A binder at this site on a DUF3883 domain-containing protein from Bacillota had two kinds of chemistry to satisfy. One helical stretch presented lysine, threonine and glutamate side chains, which are costly to bury without polar partners, while the surface beside it was largely hydrophobic and rich in phenylalanine. All structures and binding effects described here were computed, and none was measured.

Target sequence: MNDLLQDYIEELKKIDTIEKYETFIPKLNEMLQQEAYSAEIIQEVRCREAYLTNRFSKESATHNMLKAKEKLIFYLNSILRESDECLLQKTQFYIEKYLNNFYSFLEELREVSPHKRASLKAENLQEIRIENEYDLQHLLFAALKPLCLDARKEVTEDSGIGAIRSDIKIPSANTIIEAKCTRKTMNLKRLTEEIEADIVHYDADYIFFYIYDREKIIKDKYTFEICFNRKFDGKVVKVVILQPVNM

Starting nanobody (VHH): EVQLVESGGGVVQPGRSLRLSCAASGFTFSDYYMHWVRQAPGKGLEWIGNIFLKGGPIYNPSLKSLVTISRDDSTNTLYLQMNSLRAEDTAIYYCARDPYEGIPFPGNIDGLAYWGKGTLVTVSS

Here is the predicted structure of the unmutated complex.
């Protein structure tokens, strides 16, 4: 993402004719949309790309274009600087906040009755359950999409370790969210071994584990969190543990 | 009672390889993360790495190319393979166990409660 934007900035700097500019600008706008830049950024680019055309003087039109180009380059550089550090930090912060608050979303969805005239009926919403990792991943992914539009989900079996993986990938943040639901046959050692295998397997800078611990195999949530919330071989790992009462 | 006994130290020439062992007893070895730590003369403790229950070793980045950590749960033994030894690798090498069963200890290495007595490795011409 940032390397691609930098390449476009360098190409824009070389443009010295109206013909090159008019050919380049649609490519820039398409790239910004394909790379899921915010609607605000895309609109700010559109505002700055425009220049006053002069039907009577090509020199004046070229001068106006070059002024617009300078303003556009300045804005794109500001995005590059902010998005390199600030956006990534904000994304990681919001992903963690989302995961910590995800259960509150489910509680409101399932347990607060809709209006009596609503087409959404309480008995139907109460059927939303998390029984396994597939259910968990589906709900986590669906609720995540408004925050992270580039998120995608996968379910992988026999990925060389013999365990089912239920991941959500966020390529723009080099981040994986792994959904885990504890089972009656699982103990703490087995859960730890699954986390270890995923840490080794995933090629990402950030790995979040969302652990839906309905079997309550984690006896000390705080200790478990501080033990795993750190770097392992250069990868930042964070665990989020939910031990539901009724779900 | 927890016991950790390192062996395999001694005097070795530069450029040679050396394998250290740590025999563990008094606990279920396969349930704990294990560490190698060293202390050069006049210096502080330097963490070499630890090893996952099943997922393999994690190393100090500055030593990653020089060492290999492995475990054999059937013999309750932790190993440190060191290659291309240099004079600066002269140190006392310690085996240490995590205080927590089945999860990794988050603290500094000097907070590990269970240490062996160490084995001296001297690298000299």
């Amino acid at each position: 993402m940032n390397d691609l934007l930098q390449d476009y900035i360098e190409e824009l700097k070389k443009i010295d004719t109206i013909e090159k500019y008019e050919t380049f600008i649609p490519k820039l706008n398409e790239m910004l949309q394909q790379e899921a830049y915010s609607a605000e950024i895309i609109q700010e680019v559109r505002c700055r790309e425009a220049y006053l055309t002069n039907r009577f003087s090509k020199e004046s039109a070229t001068h106006n274009m070059l002024k617009a180009k300078e303003k556009l380059i300045f804005y794109l550089n500001s995005i590059l600087r902010e998005s390199d550090e600030c956006l990534l930090q904000k994304t990681q912060f919001y992903i963690e906040k989302y995961l910590n608050n995800f259960y509150s979303f489910l509680e409101e969805l399932r347990e607060v009755s809709p209006h009596k005239r609503a087409s959404l009926k309480a008995e139907n919403l109460q059927e939303i359950r998390i029984e396994n990792e597939y259910d968990l991943q589906h709900l986590l992914f669906a609720a995540l999409k408004p925050l992270c539009l580039d998120a995608r989900k996968e379910v992988t079996e026999d990925s060389g370790i013999g365990a089912i993986r239920s991941d959500i990938k966020i390529p723009s943040a080099n981040t994986i969210i792994e959904a885990k639901c504890t089972r009656k046959t699982m103990n703490l050692k087995r859960l730890t071994e699954e986390i270890e295998a995923d840490i080794v397997h995933y090629d990402a800078d950030y790995i979040f584990f969302y652990i839906y611990d309905r079997e309550k195999i984690i006896k000390d949530k705080y200790t478990f969190e501080i033990c795993f919330n750190r770097k392992f071989d250069g990868k930042v790992v964070k665990v989020v543990i939910l031990q539901p009462v009724n779900m | 009672e927890v016991q950790l006994v390192e062996s395999g130290g001694g005097v070795v020439q530069p450029g040679r390889s050396l394998r250290l062992s740590c025999a563990a007893s008094g606990f279920t070895f396969s349930d704990y993360y294990m560490h190698w730590v060293r202390q050069a003369p006049g210096k502080g403790l330097e963490w070499i790495g630890n090893i996952f229950l099943k997922g393999g070793p994690i190393y100090n980045p500055s030593l990653k190319s020089l060492v290999t950590i492995s475990r054999d749960d059937s013999t309750n033994t932790l190993y440190l393979q060191m290659n291309s030894l240099r004079a600066e690798d002269t140190a006392i090498y310690y085996c240490a166990r995590d205080p927590y069963e089945g999860i990794p200890f988050p603290g500094n290495i000097d907070g590990l409660a269970y240490w062996g007595k160490g084995t001296l490795v001297t690298v000299s011409s």

Numbering ran sequentially along each chain, without an antibody scheme. Each mutant was built on the best design so far, called the reference, and compared with it.

## Mutant 1: I58D

Binder I58, in CDR2, lay against target D233. Per the model, binding after I58D moved sharply downward, and no reliable bound arrangement emerged. A carboxylate placed beside D233 probably brought charge repulsion. The starting design remained the reference.

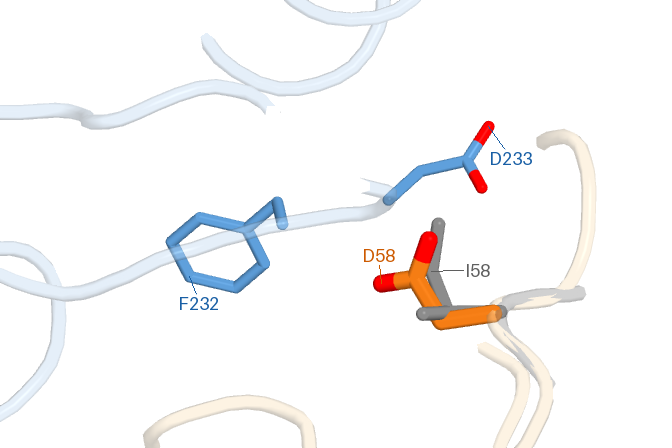
I58D overlaid on the earlier pose near target F232 and D233, with the old side chain gray, the new one orange and target residues blue. Only one of the repeated predictions is pictured each time, with dashes for its possible hydrogen bonds; the text goes by what most predictions agree on, which may be fewer bonds.

## Mutant 2: D31N+N108P

Binder D31, in CDR1, formed a salt bridge with target K189, while N108 in CDR3 had no stable target contact. When D31N+N108P was introduced, predicted binding improved. N31 hydrogen-bonded to K189, and P108 still had no regular partner. A neutral amide may have sufficed at the lysine, or proline may have stiffened CDR3, but neither substitution was tested alone. Both were carried forward.

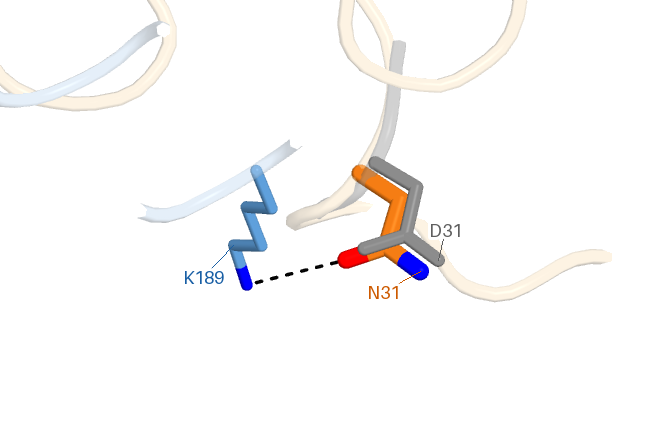
D31N beside target K189.

## Mutant 3: G102H

In CDR3, the backbone of G102 hydrogen-bonded to target T192. For G102H, computed binding was far lower. The complex could not be modelled with confidence, suggesting that the loop needed either glycine's small size or its backbone freedom here. G102 was retained.

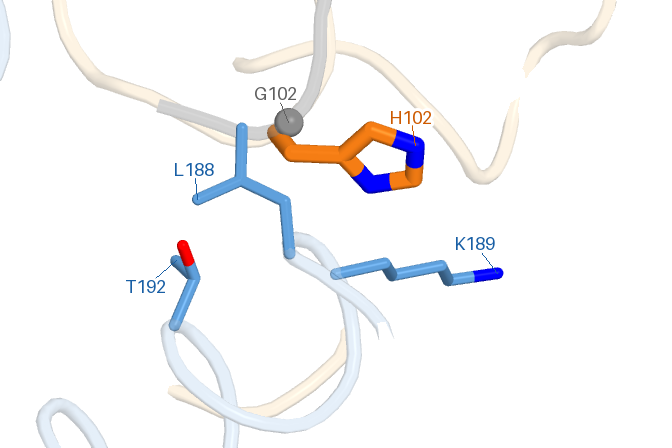
G102H overlaid on the earlier pose, with target L188, K189 and T192.

## Mutant 4: S30R

S30, in CDR1, only grazed target K189. With S30R, modelled binding deteriorated severely versus the reference, and the nanobody had no dependable placement. A long, positively charged side chain next to a lysine plausibly caused repulsion or crowding. Serine stayed.

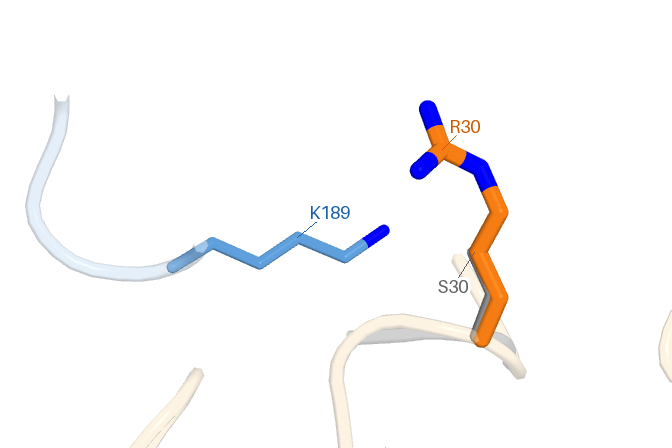
S30R overlaid on the earlier pose, beside target K189.

## Mutant 5: K54V

K54, in CDR2, rested against target E193 and made a backbone hydrogen bond to E196. Benchmarked against the reference, K54V ranked lower for predicted binding. Valine kept both contacts, but neighbouring binder L53 lost its packing against target T192. Removing a positive charge near two glutamates may have hurt, as may a β-branched residue shifting the loop. The substitution was dropped.

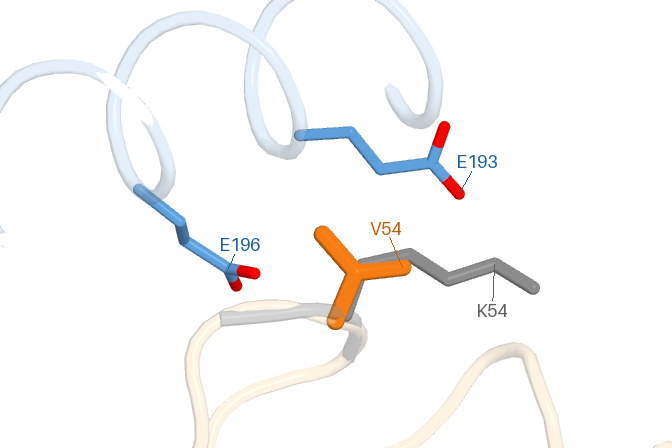
K54V with target E193 and E196.

## Mutant 6: F105A

F105, in CDR3, reached target R230 through a backbone hydrogen bond. For the F105A mutant, the expected affinity declined. Alanine preserved that bond, so the contacts did not explain the loss; the ring possibly supported the loop's own shape. F105 was kept.

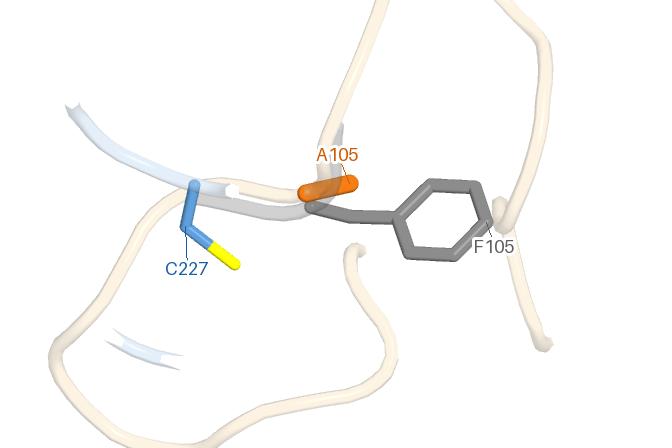
F105A near target C227.

## Mutant 7: Y100Q+I103T

In CDR3, Y100 lay on target T223 and C227, and I103 nestled among target L188, F224, C227 and F228. Per the model, binding after Y100Q+I103T fell steeply, with no trustworthy pose. Smaller, more polar side chains probably covered the hydrophobic patch poorly, although their separate effects were unresolved. Neither was adopted.

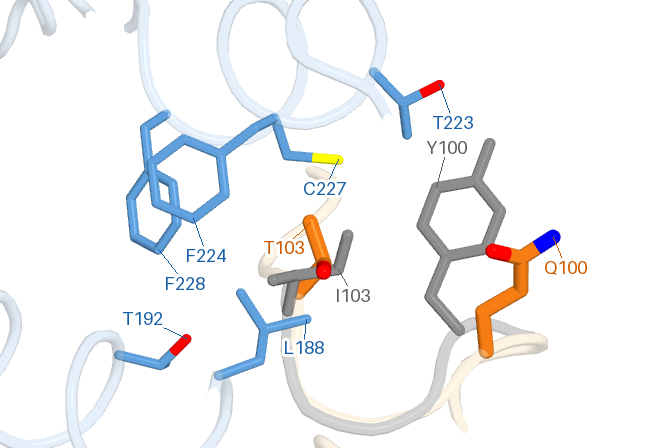
Y100Q+I103T overlaid on the earlier pose, with target L188, T192, T223, F224, C227 and F228.

## Mutant 8: I103L

Binder I103, in contact with target L188, F224, C227 and F228, was exchanged for its isomer leucine. When I103L was introduced, computed binding improved. Leucine touched the same residues. Moving the branch point one carbon outward presumably gave a better fit while preserving hydrophobicity. This mutant became the reference.

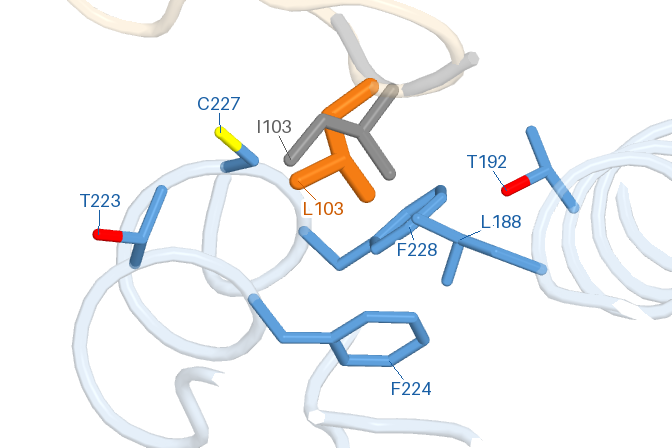
I103L among target L188, T192, T223, F224, C227 and F228.

## Mutant 9: N31L

N31, in CDR1, hydrogen-bonded to target K189. For N31L, predicted binding was much lower. Leucine still leaned on K189 but made no hydrogen bond. Aspartate and asparagine had both offered an oxygen to the lysine's ammonium group, so the position appeared to need an acceptor more than a charge. N31 stayed.

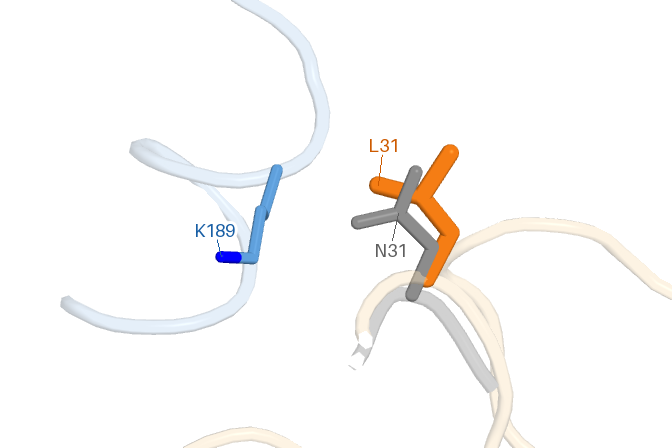
N31L beside target K189.

## Mutant 10: Y33G+P104L

Y33, in CDR1, touched target T192 and hydrogen-bonded to E196; P104, in CDR3, sat against target C227, F228 and F232. With Y33G+P104L, modelled binding deteriorated greatly, and no credible complex was obtained. The pair could have disturbed both the polar and hydrophobic parts of the interface, and the loss could not be assigned to either substitution. The reference was unchanged.

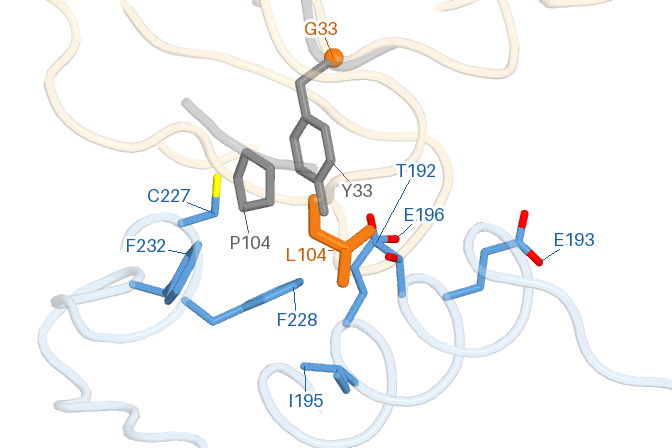
Y33G+P104L overlaid on the earlier pose, with target residues including T192, E196, C227, F228 and F232.

## Mutant 11: P104M

Binder P104, seated on target C227, F228 and F232, was next replaced alone. Against the reference, P104M ranked far lower for predicted binding. Methionine touched R230 and F232 but left C227 and F228, and binder L53 lost contact with target T192. Hydrophobicity alone seemed insufficient; proline's compact ring probably both fitted the surface and shaped the loop. Proline was retained.

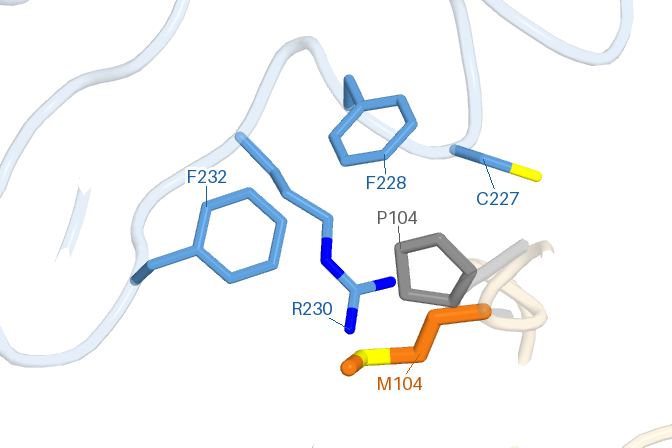
P104M with target C227, F228, R230 and F232.

## Mutant 12: F52M

F52, in CDR2, contacted target E196, V200 and F232. For the F52M mutant, the computed affinity improved. Methionine itself touched only E196, but contacts appeared elsewhere: binder S30 hydrogen-bonded to target K189, binder Y33 packed against E196, and binder I58 met F232. A flexible chain in place of a rigid ring may have let the surrounding residues settle closer. F52M joined the reference.

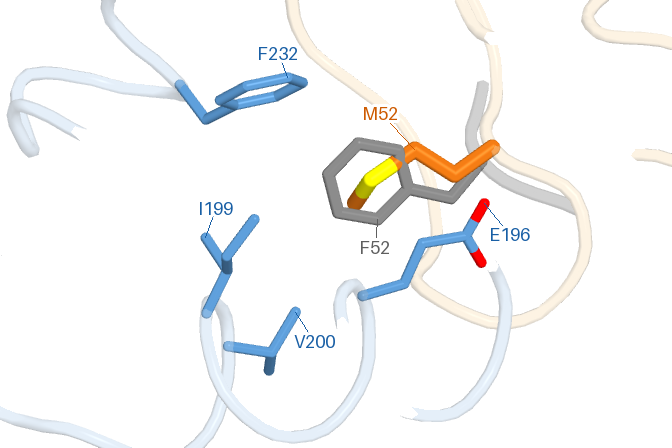
F52M with target E196, I199, V200 and F232.

## Mutant 13: S30P+L53F

S30, in CDR1, now hydrogen-bonded to target K189. L53, in CDR2, lay across target T192, E193 and E196, with a backbone hydrogen bond to E196. Per the model, binding after S30P+L53F moved downward. P30 bonded to K189 through its backbone, while F53 kept leucine's contacts and also reached K189. These contacts gave no clear cause; strain from proline or the larger ring was possible. Both substitutions were discarded.

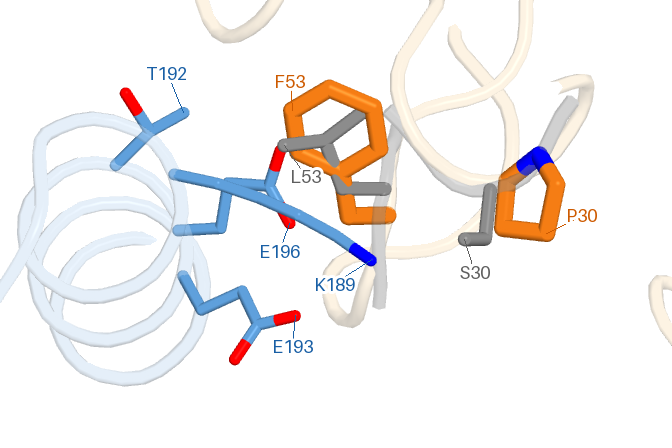
S30P+L53F with target K189, T192, E193 and E196.

## Mutant 14: L53F+G55H

In CDR2, L53 and G55 each made a backbone hydrogen bond to target E196, and L53 also covered target T192, E193 and E196. When L53F+G55H was introduced, predicted binding was greatly weakened. F53 again extended to target K189 and H55 touched target A197, but both backbone bonds vanished, as did the packing of binder Y33 against E196. Since F53 had kept its bond in the previous mutant, replacing glycine may have distorted the turn, though G55H was not tested alone. The reference stood.

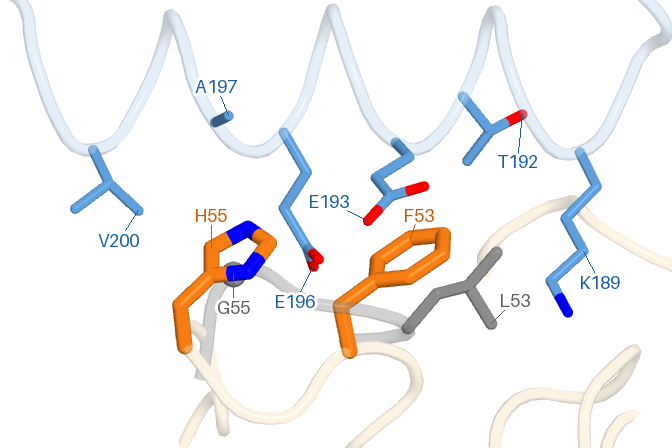
L53F+G55H with target K189, T192, E193, E196, A197 and V200.

## Final design and what the target wanted

The best design was mutant 12, carrying D31N+F52M+I103L+N108P. Its predicted binding was far better than that of the starting nanobody, and its interface was modelled with confidence.

Final sequence: EVQLVESGGGVVQPGRSLRLSCAASGFTFSNYYMHWVRQAPGKGLEWIGNIMLKGGPIYNPSLKSLVTISRDDSTNTLYLQMNSLRAEDTAIYYCARDPYEGLPFPGPIDGLAYWGKGTLVTVSS

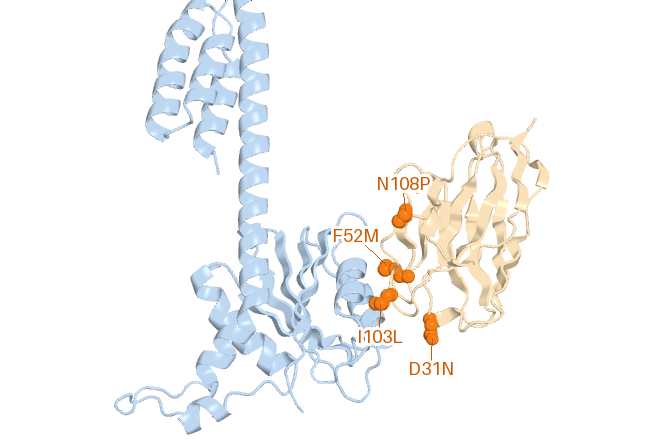
The final complex, with the target pale blue, the binder pale orange and side chains differing from the start as orange spheres.

On the polar helix, the predictions favored hydrogen-bonding partners: small polar side chains at binder positions 30 and 31 for target K189, the binder's G102 backbone for target T192, and binder Y33 with the L53–K54–G55 backbone for target E196. At binder position 52, flexible methionine was preferred to phenylalanine despite touching less of the target.

On the hydrophobic patch around target F224, C227, F228 and F232, they favored closely fitting CDR3 side chains, with leucine at 103 and proline at 104, flanked by Y100 and P106. Binder F105 was also worth keeping, although it had no steady target contact in the final model.

The predictions argued against like charges beside target K189 or D233, a purely hydrophobic residue at binder position 31, valine at 54 and bulk at 102. With less certainty, because the substitutions came in pairs, they also disfavored enlarging binder G55, removing the Y33 ring and making positions 100 and 103 more polar.